# Design review: a minibinder for SsrA-binding protein

The target was bacterial SsrA-binding protein.

Target sequence: MKIIATNRKAYHEYTIFENYTAGIELFGTEVKSARANGVSLDGGYASVNAGQVYLHEINIAPYHSGNIFNHEPKRRRRLLLTKDEIKRLYGKVRERGYTLIPLKFFFSDRGFAKVELALCKGKKTIDKREELKRRAMERQDRIEAKKRTR

Starting binder sequence: DEAREELLSGFKQLFYFAKENGIDELDAISKAIIRKGFDILKDSEELKELRKENPEFFDELREQLKKEEEQ

Structure prediction before any mutation:
Amino acid sequence: MKIIATNRKAYHEYTIFENYTAGIELFGTEVKSARANGVSLDGGYASVNAGQVYLHEINIAPYHSGNIFNHEPKRRRRLLLTKDEIKRLYGKVRERGYTLIPLKFFFSDRGFAKVELALCKGKKTIDKREELKRRAMERQDRIEAKKRTR
Amino acid sequence: DEAREELLSGFKQLFYFAKENGIDELDAISKAIIRKGFDILKDSEELKELRKENPEFFDELREQLKKEEEQ
């Protein structure tokens, strides 16, 4: 397994409930670009549509080495999942608050591009409470520090 | 030639997906890609090598999809 990209921001912004490993359909130029670390998962999400799962808004950089045909960097891409996985994802994304987020882009031991998807919910309410608590603690520390300064 | 390379890449991924999860896990789109691959790539070195590594499954997949298409 060779990890090409990780969505670290997602781990901080979401509560992850389930992980799925999906195949991804790529053009030949996209495979070449991905092997050269040309993948960004920032802003990526997946949707379930008409019995298919599609990955949106990830960036695979153009591959420039003499190729006349090149891909659109942010084109929609089809993901490969089992029927049971697709049915489960379809049922879950219809529930309020669930989102499908790509966590990792990697190559398997057989050399196929894979995406780790997460079924997630946002952490907004919890993150806000903890952030407010942290700011209060930092304010207290500043008050104590100023008390020592002349 | 770019279309051929793309077809080969998609074919091989779906081939191993079916081997790992079962032929019945392939949807209509995936089966169409595999059928196209069997037709267009039939004399290719890549498919010869794939069959050599997976002789029983290769033949099973080809026969099952051929049978389903004839319905």

All structures and binding outcomes here were predicted by computation, and none was measured in an assay.

## 1. Tyr16Glu/Phe17Ile

In the binder's first helix, Tyr16 lay against target Arg110 and Phe112, and Phe17 against target Leu80 and Leu81. Set against the starting design, this mutant was predicted to be a far weaker binder. It could not be placed reliably on the target. Losing two rings from a largely hydrophobic patch was a plausible cause, though neither edit was isolated.

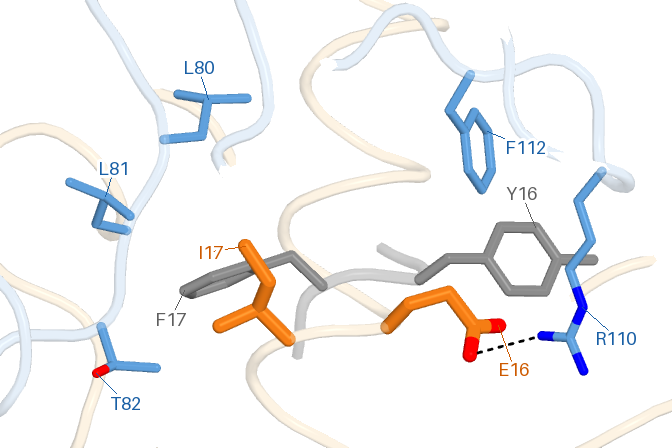
Tyr16Glu/Phe17Ile near target Leu80, Leu81, Arg110 and Phe112, with old side chains gray, new ones orange and target residues blue. These views use one predicted model apiece and draw its polar contacts as dashes; the discussion ignores those that don't recur across predictions.

## 2. Glu25Ile

Glu25, in the binder loop after the first helix, touched target Thr82 and Lys83 and hydrogen-bonded to the latter's backbone. The edit appeared to hurt predicted binding badly, and no dependable complex emerged. Isoleucine's side chain can neither form hydrogen bonds nor complement a nearby lysine's charge, so the loop probably lost a polar anchor.

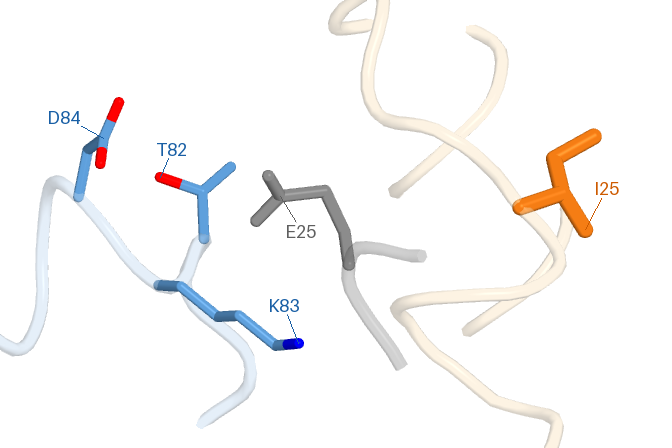
Glu25Ile, overlaid on the earlier pose, near target Thr82, Lys83 and Asp84.

## 3. Leu26Phe

Binder Leu26, in the same loop, had no lasting contact with the target. Computed affinity was far lower than for the running best, and the binding position was uncertain. Direct contacts did not explain this; the larger ring may have disturbed the loop's shape.

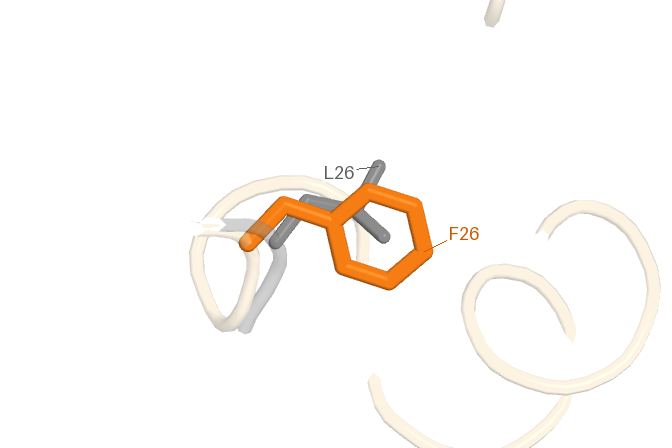
Leu26Phe, overlaid on the earlier pose, with no target residue near enough to draw.

## 4. Gln13Phe/Leu14Ala

Midway along the first helix, binder Gln13 hydrogen-bonded to the backbone of target Ile24 and touched target Leu80 and Phe112. Binder Leu14 also met that leucine. The mutant was modelled as a much weaker binder than the running best, with no trustworthy placement. Either the lost amide or the shrunken hydrophobic side chain could have been responsible.

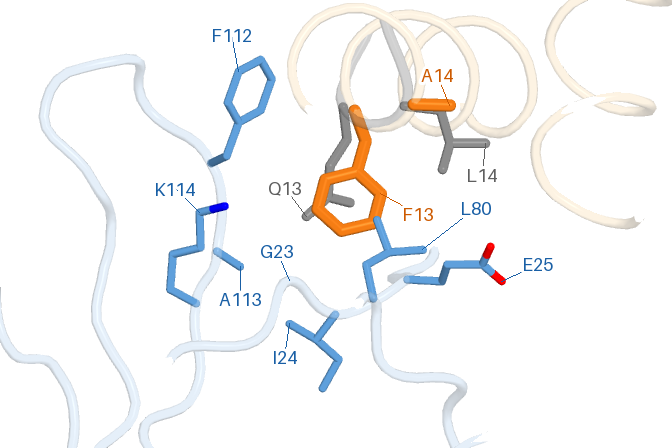
Gln13Phe/Leu14Ala, overlaid on the earlier pose, near target Ile24, Leu80 and Phe112.

## 5. Lys12Phe/Asn21Thr

Binder Lys12 rested against target Phe112, while binder Asn21, late in the first helix, touched target Thr82. Together the edits seemed to harm predicted binding. The model was too uncertain to show whether the new ring met target Phe112. Threonine's branched side chain suits helices poorly, but its share of the loss was unknown.

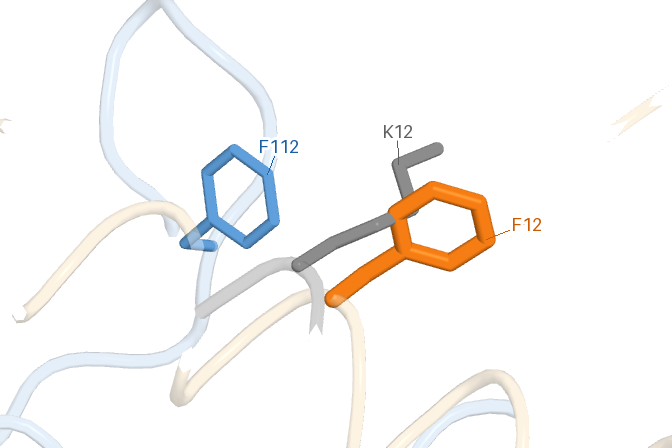
The Lys12Phe edit beside target Phe112.

## 6. Gln13Arg/Asp24Glu

Binder Gln13 bonded to the backbone of target Ile24, and the backbone of binder loop residue Asp24 bonded to target Lys83. Predicted affinity fell below that of the running best, and the new contacts could not be established. Arginine may have fitted poorly beside target Leu80 and Phe112, or glutamate may have shifted the loop despite keeping the charge.

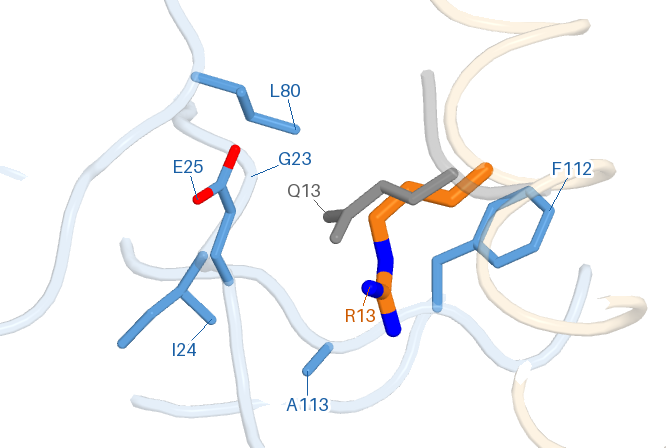
The Gln13Arg edit near target Ile24, Glu25, Leu80 and Phe112.

## 7. Tyr16Lys/Asp24Gln

Binder Tyr16 leaned on target Arg110 and Phe112, and binder Asp24 held target Lys83 through a backbone hydrogen bond. Compared with the running best, the mutant was expected to bind far more weakly. It settled into no clear pose. Besides removing a ring, the pair made the binder more positive near two basic target residues, which may have been unfavorable.

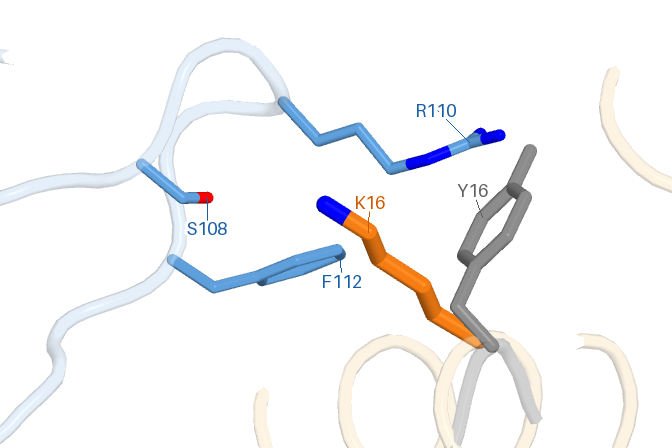
Tyr16Lys, overlaid on the earlier pose, near target Ser108, Arg110 and Phe112.

## 8. Glu6Arg/Glu20Gly

Toward opposite ends of the binder's first helix, Glu6 lay against target Phe27 and Glu20 grazed target Arg110. The pair looked very damaging to predicted binding, leaving no reliable interface to inspect. Glycine could have loosened the helix, and the added positive charge could have suited this target poorly. The starting design remained the running best.

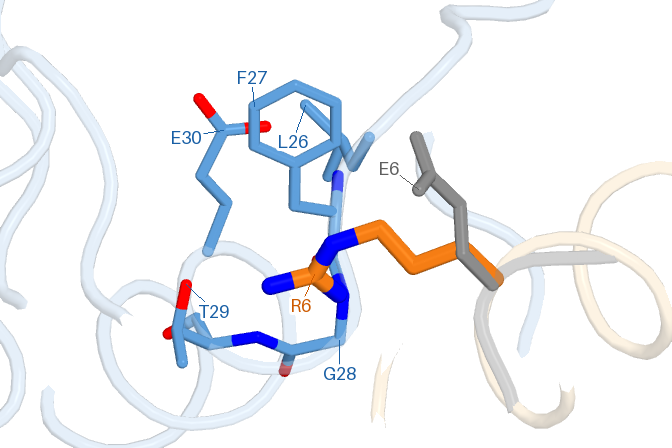
Glu6Arg, overlaid on the earlier pose, near target Phe27, Gly28 and Glu30.

## 9. Glu6Asn

This edit changed only binder Glu6, the neighbor of target Phe27. Modelled affinity was higher, and the mutant became the running best.

Binder Asn6 kept the contact with target Phe27 and added a hydrogen bond to the backbone of target Gly28. Elsewhere, binder Ser9 gained a bond to the backbone of target Leu26, and binder Glu20 a salt bridge to target Lys114, while binder Gln13 lost its packing against target Leu80 and Phe112. The shorter, neutral amide probably matched the target loop's exposed backbone better and let the helix settle differently.

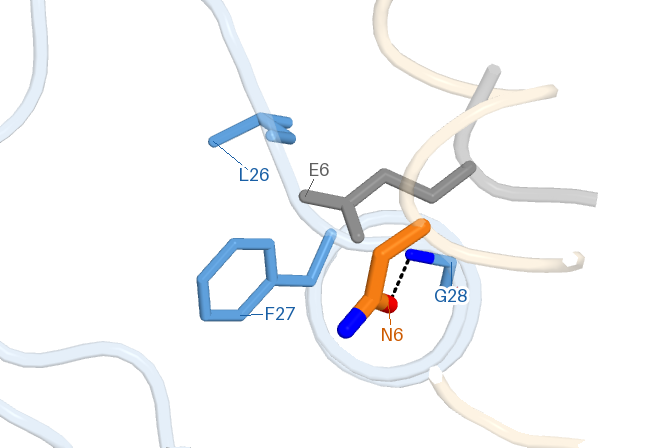
Glu6Asn beside target Leu26, Phe27 and Gly28.

## 10. Tyr16Phe

With Asn6 carried forward, binder Tyr16 still touched target Arg110 and Phe112. The mutant was predicted to bind about as well as the running best and was not kept. Phenylalanine retained the contact with target Phe112 but not with Arg110, suggesting that the hydroxyl contributed little.

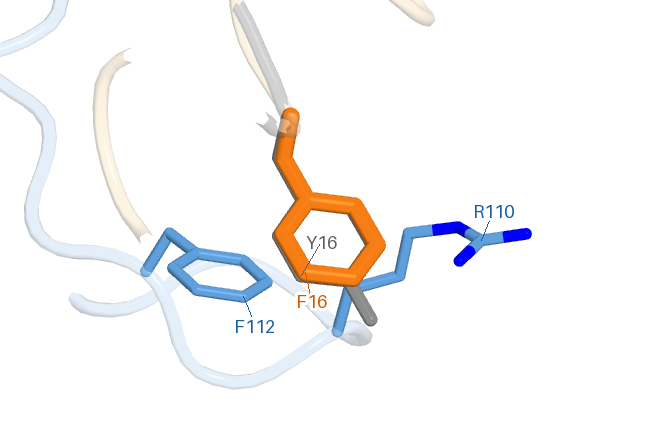
Tyr16Phe beside target Arg110 and Phe112.

## 11. Gln13Phe/Ile33Glu

Binder Gln13 bonded to the backbone of target Ile24, while Ile33, in the binder's second helix, only brushed target Glu25 and Arg78. These edits appeared to weaken computed binding sharply.

Binder Phe13 contacted target Gly23, Ile24, Glu25 and Leu80 but lacked the hydrogen bond. Binder Glu33 formed a salt bridge with target Arg78, yet sat near the like charge of target Glu25. A salt bridge from binder Glu5 to target Lys32 also disappeared. The polar losses and repulsion may together have outweighed the new contacts.

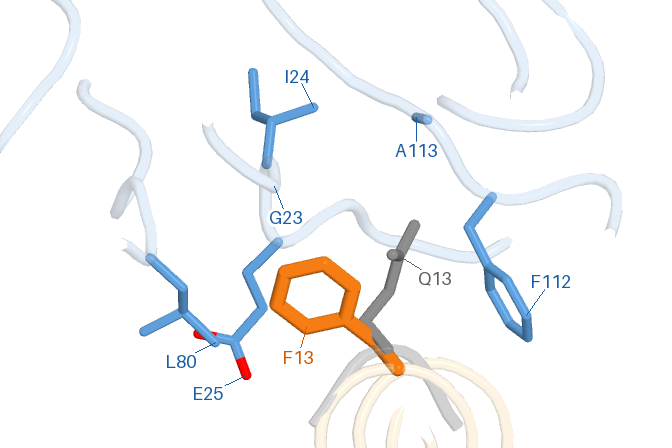
The Gln13Phe edit near target Gly23, Ile24, Glu25 and Leu80.

## 12. Asn6Trp/Ser30Val

Binder Asn6 touched target Phe27 and bonded to the backbone of target Gly28; Ser30, in the binder's second helix, bonded to target Arg78. Expected affinity was far below that of the running best, with no credible bound arrangement. Each edit replaced a small hydrogen-bonding group with a more hydrophobic one, so either could have removed an anchor.

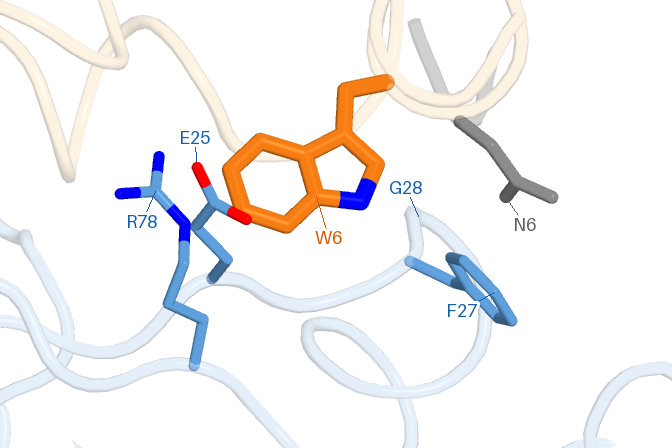
Asn6Trp, overlaid on the earlier pose, near target Glu25, Phe27, Gly28 and Arg78.

## 13. Gly10Ile/Lys12Met

In the binder's first helix, Gly10 scarcely reached target Leu26, and Lys12 lay against target Phe112. The mutant was predicted to be a stronger binder than the running best, and both edits were carried forward.

Binder Ile10 packed against target Glu25 and Phe27, whereas binder Met12 only skimmed target Phe112. Filling the space left by glycine, and perhaps steadying the helix, offered a likely explanation, although neither edit was tried alone.

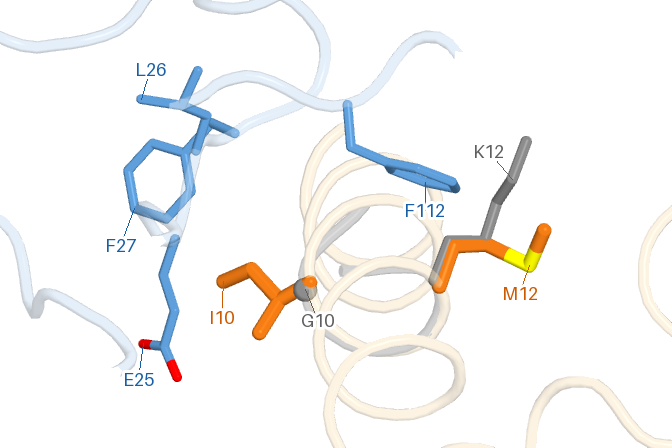
Gly10Ile/Lys12Met near target Glu25, Leu26, Phe27 and Phe112.

## 14. Glu5Asn/Gln13Leu

Binder Glu5, early in the first helix, formed a salt bridge with target Lys32, and binder Gln13 bonded to the backbone of target Ile24. The pair seemed to cost a great deal of predicted binding.

Binder Asn5 made no persistent contact. Binder Leu13 touched target Ile24, Glu25, Leu80 and Phe112, while binder Ile10 lost its contact with target Phe27. As in mutant 11, extra packing at position 13 apparently failed to offset the lost interactions.

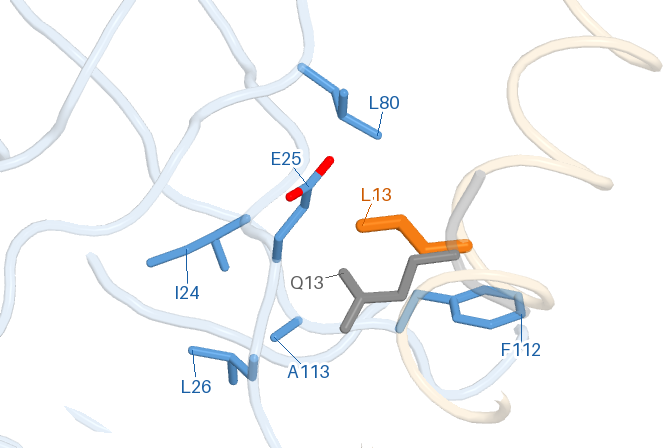
The Gln13Leu edit near target Ile24, Glu25, Leu80 and Phe112.

## 15. Leu14Ile/Tyr16Phe

Binder Leu14 sat against target Leu80, and binder Tyr16 by now packed only against target Phe112. Computed affinity rose above that of the running best, and both edits were kept.

The new side chains had the same partners, and binder Glu25 stopped packing against target Lys83, so the contacts did not explain the gain. Since Tyr16Phe alone had been neutral, a better fit of isoleucine was plausible, but that comparison came from an earlier design.

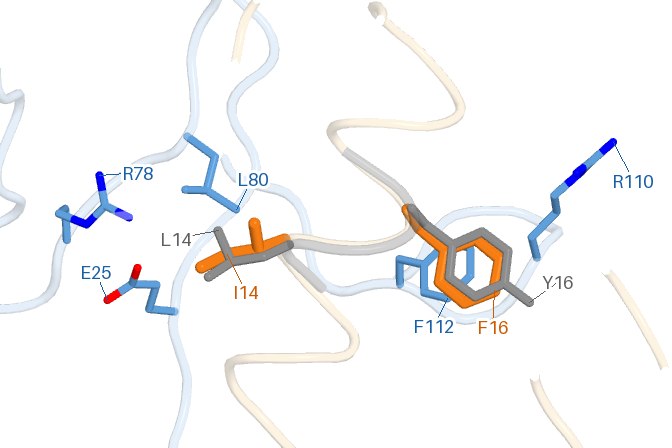
Leu14Ile/Tyr16Phe near target Arg78, Leu80, Arg110 and Phe112.

## 16. Ser9Thr/Gln13Asp

Binder Ser9 bonded to the backbone of target Leu26 and touched target Phe27. Binder Gln13 now had only glancing contact with target Ile24, Leu80, Phe112 and Ala113. Against the running best, the mutant was modelled as a far weaker binder, and its pose was unresolved. Threonine's extra methyl may have crowded the target loop, or aspartate may have put charge in a largely nonpolar spot.

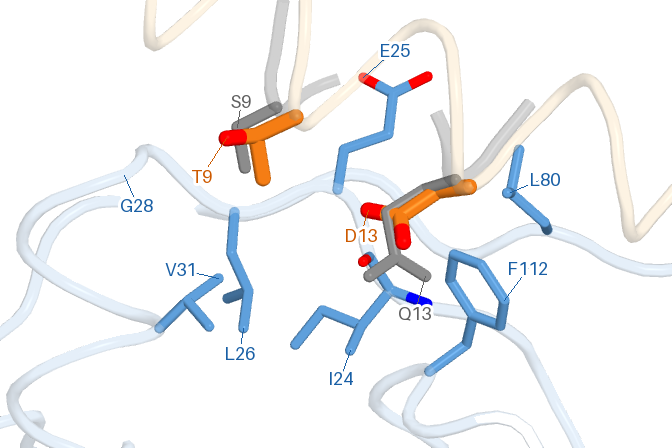
Ser9Thr/Gln13Asp near target Ile24, Leu26, Leu80 and Phe112.

## 17. Phe16Ile/Phe17Ala

Binder Phe16 met target Phe112, and binder Phe17 spanned target Leu80 and Leu81. The edits appeared to impair predicted binding severely. Binder Ile16 still touched target Phe112, but binder Ala17 reached only target Leu80. The smaller side chains probably covered this hydrophobic patch less fully, consistent with mutant 1.

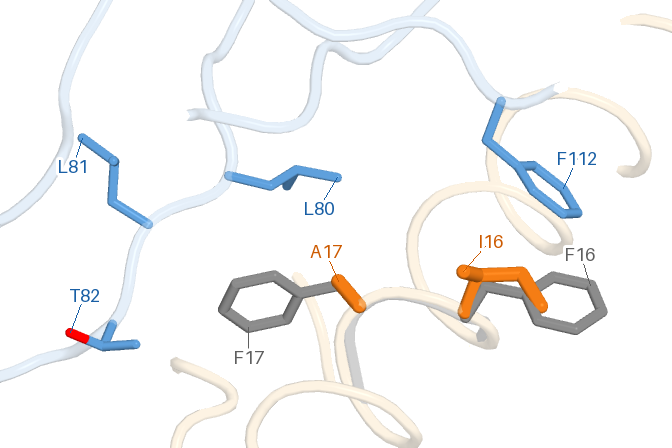
Phe16Ile/Phe17Ala near target Leu80, Leu81, Thr82 and Phe112.

## The best design

Mutant 15 was the best overall, carrying Glu6Asn/Gly10Ile/Lys12Met/Leu14Ile/Tyr16Phe. It was predicted to bind far better than the starting design, with a confidently modelled interface.

Final binder sequence: DEARENLLSIFMQIFFFAKENGIDELDAISKAIIRKGFDILKDSEELKELRKENPEFFDELREQLKKEEEQ

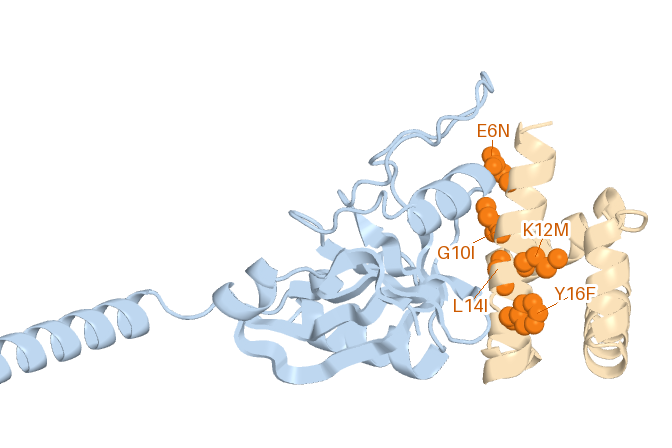
The final complex, with the target pale blue, the binder pale orange and side chains that differ from the start as orange spheres.

## What this target wants from a binder

Along the target loop from Glu25 to Gly28, the predictions favored small polar side chains that bond to backbone, binder Asn6 and Ser9, next to hydrophobic Ile10. Over target Leu80, Leu81 and Phe112, they favored an aliphatic residue at binder position 14 and aromatic rings at 16 and 17.

Around this patch, the favored design placed acidic and polar groups by the target's basic residues. Binder Glu20 paired with target Lys114, binder Asp24 and Glu25 hydrogen-bonded with target Lys83, and binder Asp27 and Ser30 engaged target Arg78.

The predictions argued against the binder loop edits Glu25Ile and Leu26Phe, each very costly alone, and against removing both rings at 16 and 17. They also favored keeping binder Gln13: every mutant replacing it fared worse, even with added packing, although each carried a second edit that may have caused the loss.